The target was a DUF3828 domain-containing protein from Leclercia.

Target sequence: MKKRLAISLALLPFFTWAQPAQSPQDFITLLYNDDGVNLEQLYSPAMRNILHENIRVTPHDKVPYLNFNPLCGCQDGEVKLQKVSGVSPDKRGRHETVLQVFYTLSDERERTLILKLVPDGMSWKIDDFVYPEMGSLKMKLQEVSASLVKQASRKSS

Starting minibinder sequence: MKKKKKFSFPEPQPPDPEVAKEYKELREALEKKGGLSEEDKDSILSVFLFAPNDKKRKKLFKLFMKLLKE

In silico complex, binder last:
Amino acid sequence: MKKRLAISLALLPFFTWAQPAQSPQDFITLLYNDDGVNLEQLYSPAMRNILHENIRVTPHDKVPYLNFNPLCGCQDGEVKLQKVSGVSPDKRGRHETVLQVFYTLSDERERTLILKLVPDGMSWKIDDFVYPEMGSLKMKLQEVSASLVKQASRKSS
Amino acid sequence: MKKKKKFSFPEPQPPDPEVAKEYKELREALEKKGGLSEEDKDSILSVFLFAPNDKKRKKLFKLFMKLLKE
């Protein structure tokens, strides 16, 4: 029994301290192609906390702002991944894994978003979804949540 | 609305009436269940809301409602 735990611990340090063994492109390909993906398990802790706060502060008679598939910005439809391109790190040396994703819906028009990823052991977590005109989903959710909290404070006064 | 060739991310549309009804039912069932942390309730609602498509969301709704009524 003790040796089973030791084997698991010994493998993790060799793969996690520099970069996950799974490529970010392979991770994203699974996100779009695996029909069984559970995004709740794949958000970074920071992103997950922001999503849960938004659900928590949304009035019970309203549906939260994020009621669409964030991988496409769509409420329904078949999403087809076309390409994943790496984004060059800027000269500031920030260690972000940022990839541009190109996809189509049933209308076959090319669409894009940016995924910001963070390492998580052998794989990745999704830290943000960045859309062409709306921008960061993380920031938008924070704005919406702050507005809802302010509205609730005025009513309780 | 013909001023752009590339798809722009639209402002979120009002939710589909069926999604809104299912969400309300799921939220009410979660509140009645008892013994669930707020984090657990938020996670279940998140899994439902962020299902990749309508078919998956309906399957998740049925699964969660069955589990919460047991």

All structures and binding effects described here were predicted by computation, and none was measured.

## Mutant 1: Y23L

Y23L, in the binder's first helix, was predicted to be neutral relative to the starting sequence, which remained the working design. Neither sequence could be placed reliably on the target, so trading an aromatic ring for a smaller aliphatic group could not be interpreted through contacts.

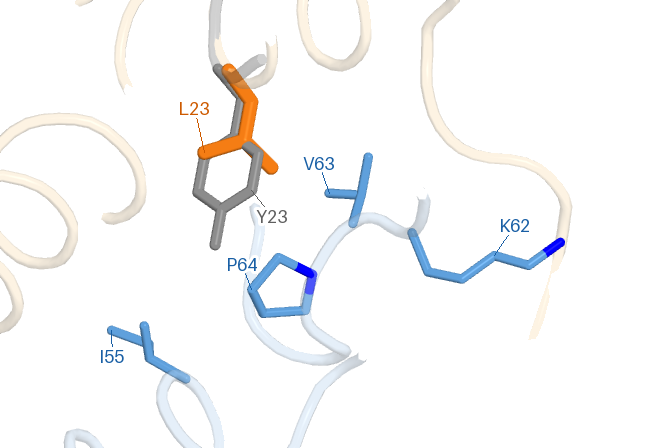
Y23L near target I55, K62, V63 and P64, with the old side chain in gray, the new one in orange and target residues in blue. These views use one predicted model apiece and draw its polar contacts as dashes; a bond that most other predictions lack is treated as absent in the text.

## Mutant 2: P14K/L49F

The pair P14K/L49F was predicted to be deleterious and was discarded. It replaced a rigid proline in the binder's N-terminal loop with a flexible, charged residue and enlarged a hydrophobic side chain in helix 2. The binding mode stayed uncertain, and either swap could have been responsible.

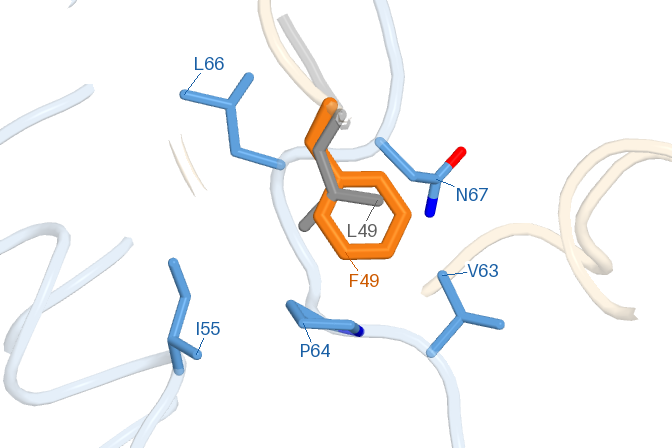
L49F with target I55, V63, P64, L66 and N67.

## Mutant 3: P12Q/E39R

The predicted effect of P12Q/E39R was neutral, and neither swap was kept. Binder Q12, in the N-terminal loop, found no lasting partner. The charge reversal in helix 2 put R39 near target R48, a pairing expected to repel, although the working design offered no reliable contacts for comparison.

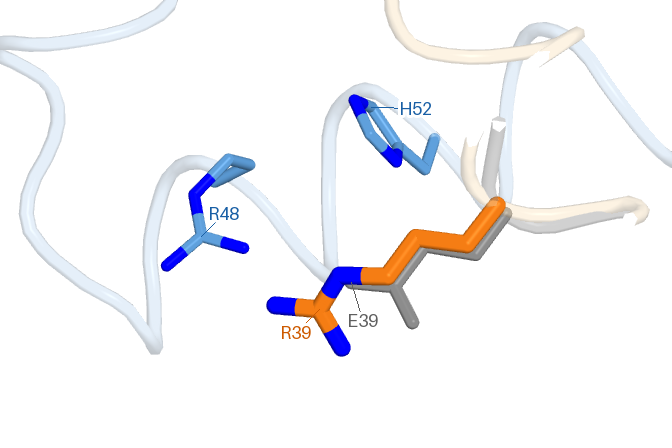
E39R with target R48 and H52.

## Mutant 4: P12A

P12A was also predicted to be neutral and was set aside. Alanine relaxed the backbone restriction of proline but, like glutamine at this loop position, did not engage the target consistently.

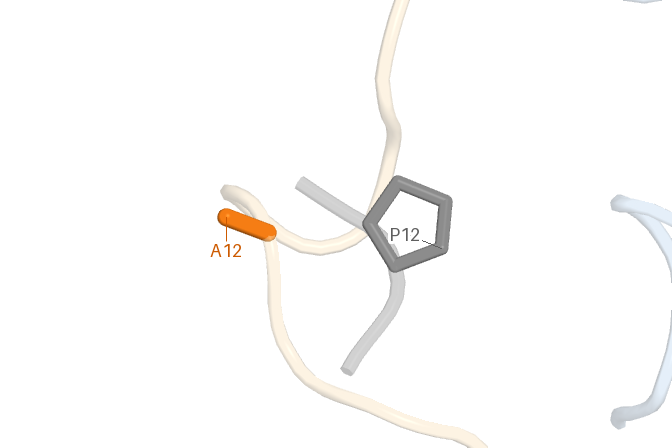
P12A, with the old binder superposed on the new pose and no target residue near enough to show.

## Mutant 5: F7Y/Y23L

Combining F7Y with Y23L gave a neutral prediction. Binder Y7, in the N-terminal loop, lay against target R111 and P132, while L23 in helix 1 met target V63. These were chemically reasonable pairings for a ring and an aliphatic side chain, but they brought no predicted advantage and were not adopted.

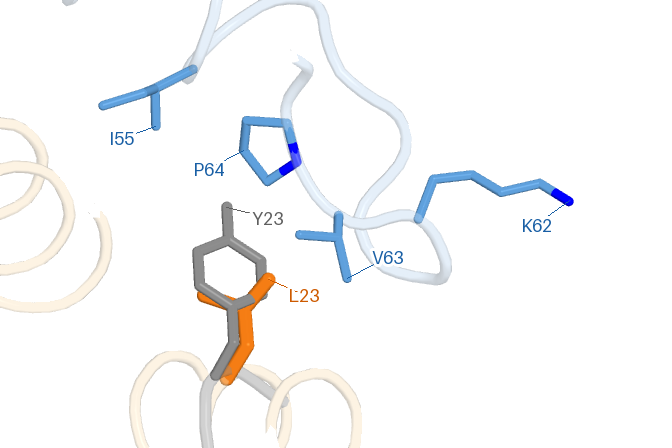
Y23L with target I55, K62, V63 and P64.

## Mutant 6: R27K/D42V

R27K/D42V was predicted to be neutral, leaving the working design unchanged. Binder K27 retained the positive charge in helix 1 and rested against target H60. In helix 2, V42 replaced a carboxylate with a small hydrophobic group that touched target H52 and I55. The separate effects of the swaps were unresolved.

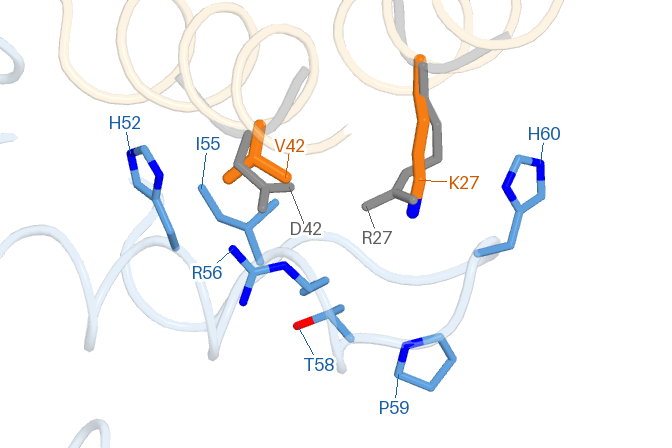
D42V and R27K with target H52, I55, R56, T58, P59 and H60.

## Mutant 7: F9S/E39G

For F9S/E39G the prediction was neutral, and the pair was dropped. The swaps removed an aromatic ring from the binder's N-terminal loop and an acidic side chain from helix 2. With the binding mode undefined before and after, this said little about either position.

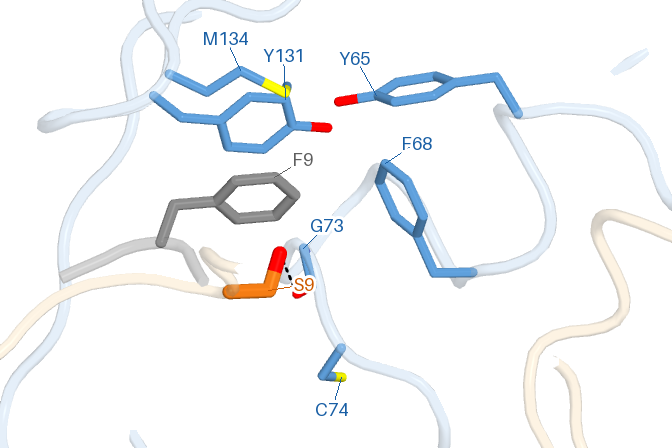
F9S with target Y65, F68, G73, C74, Y131 and M134.

## Mutant 8: Y23R

Y23R was predicted to be deleterious and was rejected. Since leucine had been tolerated here, this helix 1 position may suit a hydrophobic side chain better than a charged one. No dependable contacts were available to support that inference.

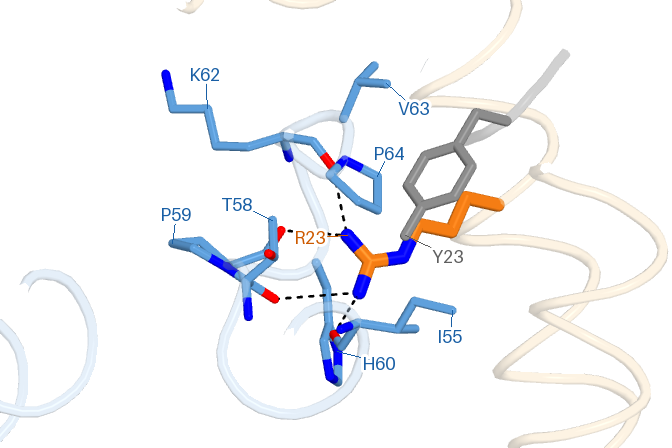
Y23R with target I55, T58, P59, H60, K62, V63 and P64.

## Mutant 9: V47T

V47T, in helix 2, was predicted to be neutral and was not retained. Threonine added a hydroxyl with little change in size, but it only grazed the polar target residues N38 and E40.

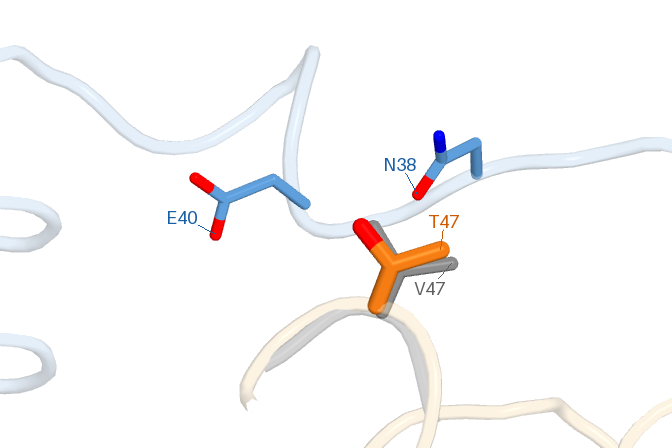
V47T with target N38 and E40.

## Mutant 10: D54E

A neutral effect was predicted for D54E, and the aspartate was kept. The swap lengthened an acidic side chain in helix 3 by one methylene, and the binder's placement remained uncertain.

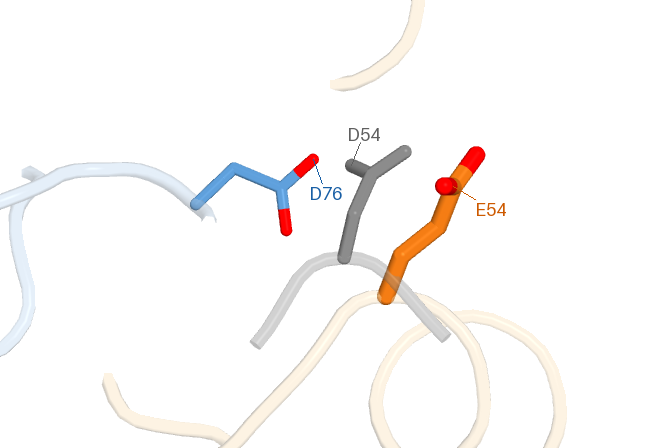
D54E with target D76.

## Mutant 11: F9N

F9N was predicted to be neutral and was not taken further. Like serine, asparagine made this loop position smaller and polar without producing a well-defined complex.

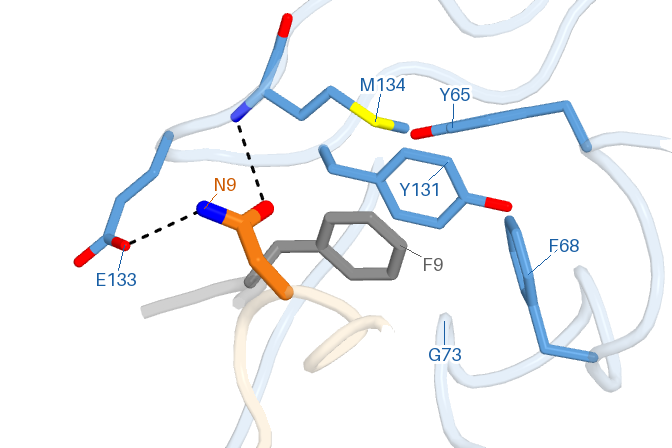
F9N with target Y65, F68, G73, Y131, E133 and M134.

## Mutant 12: D16E

The prediction for D16E, in the N-terminal loop, was neutral. The longer acidic side chain made only a glancing contact with target Q75, and the starting sequence remained the working design.

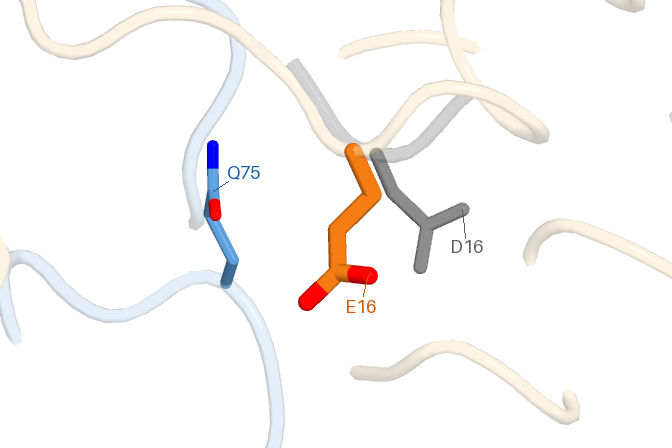
D16E with target Q75.

## Mutant 13: K5D/P52K

K5D/P52K was predicted to be beneficial and became the working design. The binder now took up a defined position, in which K52, in the loop between helices 2 and 3, hydrogen-bonded to the backbone of target L31 and D34. Lysine offers a long reach and an amino group suited to backbone carbonyls, both of which proline lacks.

Binder D5, near the N-terminus, had no persistent contact. The lysine was therefore the likelier source of the gain, although the two swaps were not tested separately.

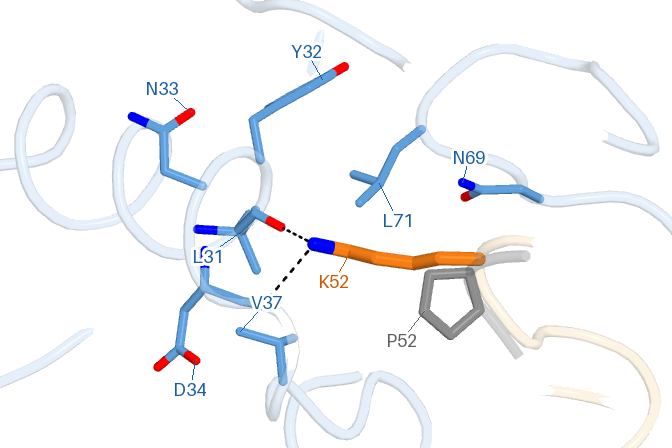
P52K with target L31, Y32, N33, D34, V37, N69 and L71.

## Mutant 14: F9Y

On this new background, F9Y was predicted to be neutral and was not kept. Binder F9 had lain against target Y131 and M134, whereas tyrosine retained only M134. Binder D5 also picked up a contact with target L105. The added hydroxyl offered no evident advantage on this largely hydrophobic patch.

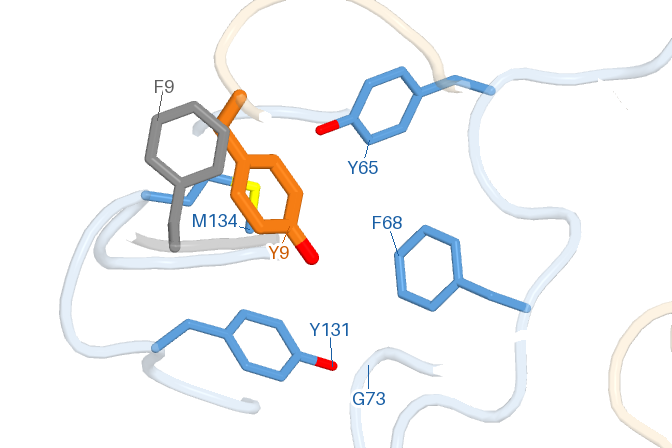
F9Y with target Y65, F68, G73, Y131 and M134, the old binder superposed on the new pose.

## Mutant 15: D42L

D42L was predicted to be strongly beneficial and was incorporated into the working design. In helix 2, binder D42 had touched target H52 and formed a salt bridge with target R56. Leucine gave up that ion pair but lay against H52, I55 and R56 of the target.

Covering the isoleucine and the nonpolar portions of its neighbors was apparently worth more than pairing the charges. Valine had shown no such benefit, but it was shorter, was accompanied by R27K and was tested before K5D/P52K was in place.

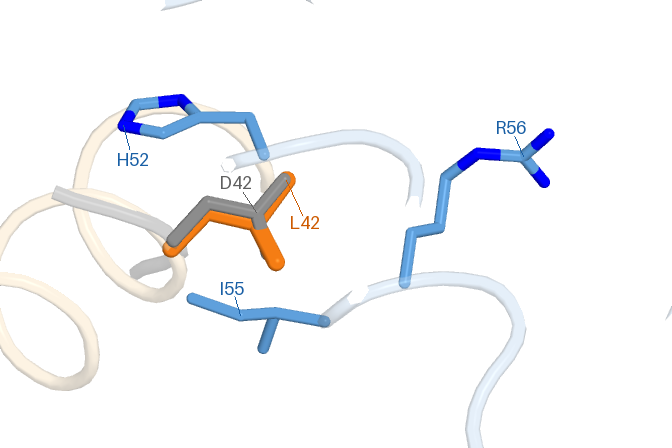
D42L with target H52, I55 and R56.

## Mutant 16: L42H

L42H was predicted to be strongly deleterious, so leucine stayed. Histidine touched the same target residues, H52, I55 and R56, and a loss of partners therefore could not explain the result. Its flat, polar ring probably fitted this surface less well and cost more to remove from water than a branched hydrocarbon.

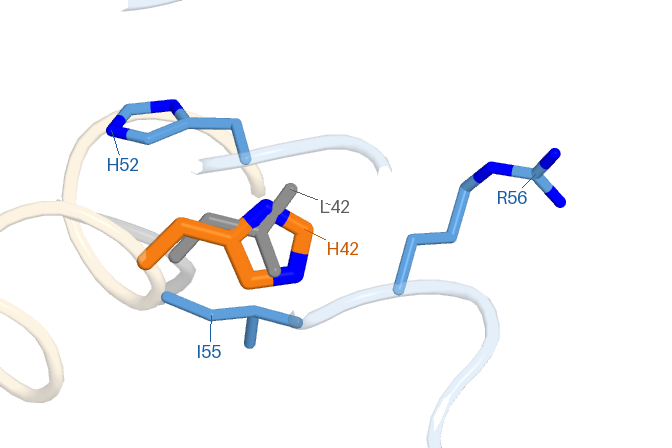
L42H with target H52, I55 and R56.

## Mutant 17: F9M

A neutral outcome was predicted for F9M, and phenylalanine was retained. Methionine preserved the loop's contact with target Y131 but lost that with M134, the reverse of the tyrosine result. Neither contact appeared to be individually essential.

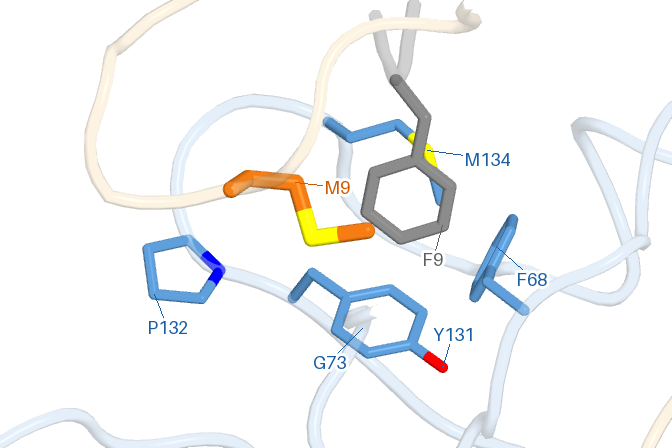
F9M with target F68, G73, Y131, P132 and M134, the old binder superposed on the new pose.

## Mutant 18: R27K/N53K

R27K/N53K was predicted to be deleterious and was discarded. In helix 1, K27 still touched target H60 but lacked the hydrogen bond made by arginine. In the loop before helix 3, binder N53 had only brushed target D76 and G77, whereas K53 lay against target D35 and formed salt bridges with it and E78. Binder K52 also gained a contact with target L71.

Two further hydrogen bonds disappeared, one from the backbone of binder D54 to target D76 and one from binder K56 to the backbone of target D35. The lost bonds may have outweighed the new ion pairs, but the cost could not be assigned to either swap.

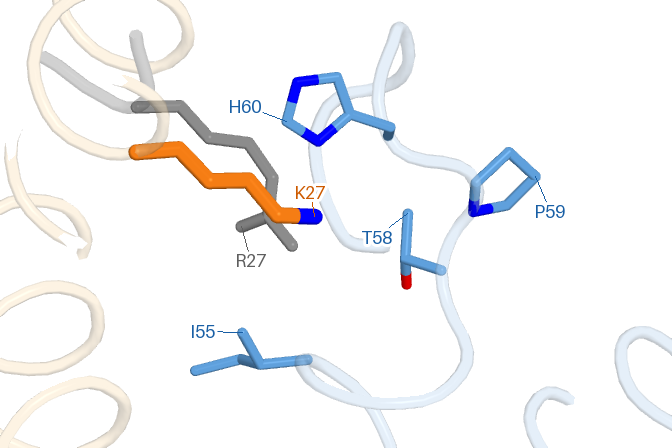
R27K with target I55, T58, P59 and H60.

## Mutant 19: F50T

F50T was predicted to be strongly beneficial and was adopted. At the end of helix 2, binder F50 had contacted target Y43, L51 and L66. Threonine kept L66, gave up the other two and met target P70, while binder F9 gained a contact with target F68.

The bulky ring may have kept the binder from settling against the target loop running from L66 to P70, which a compact side chain could accommodate. The contacts alone did not establish this explanation.

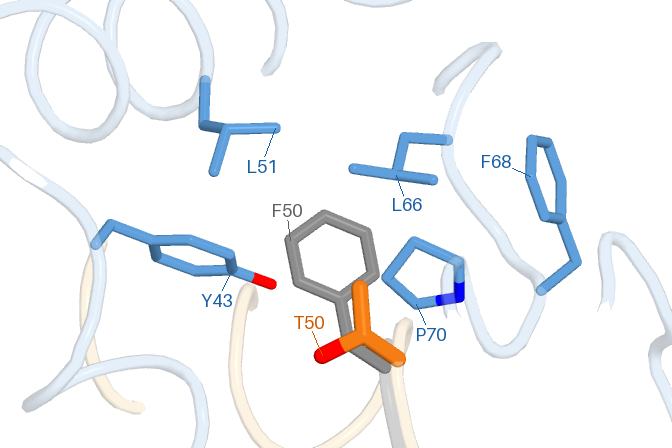
F50T with target Y43, L51, L66, F68 and P70.

## Final design

The best design overall carried K5D/D42L/F50T/P52K. It was predicted to bind far better than the starting sequence, with a confidently modelled interface.

Final sequence: MKKKDKFSFPEPQPPDPEVAKEYKELREALEKKGGLSEEDKLSILSVFLTAKNDKKRKKLFKLFMKLLKE

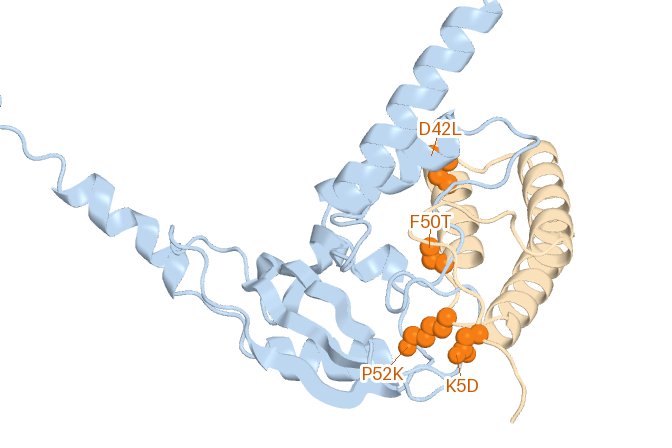
The final complex, with the target in pale blue, the binder in pale orange and side chains that differ from the start as orange spheres.

## What the predictions favor

The clearest preferences lay in and just after the binder's second helix. The predictions favored leucine at position 42, against target H52, I55 and R56, and a compact threonine at position 50, beside target L66 and P70. They also supported lysine at position 52, donating hydrogen bonds to the backbone of target L31 and D34, although it was only tested together with K5D.

Other contacts came from the final model, and their importance was less certain. Binder L45 and L49 extended the hydrophobic cover of target I55, while binder Y23 lay against target V63 and P64. Binder F9 met target F68, G73, Y131 and M134, at a position that had tolerated tyrosine and methionine. Among the polar contacts, binder E39 paired with target R48, binder S43 and S46 hydrogen-bonded to target E40, and binder R27 and E31 did so to target H60.

The predictions argued against histidine or aspartate at binder position 42 and phenylalanine at 50. They also disfavored the pair R27K/N53K and, on weaker structural evidence, Y23R and P14K/L49F. For this target they favored well-fitted nonpolar contacts and hydrogen bonds to its backbone over simply adding bulk or salt bridges.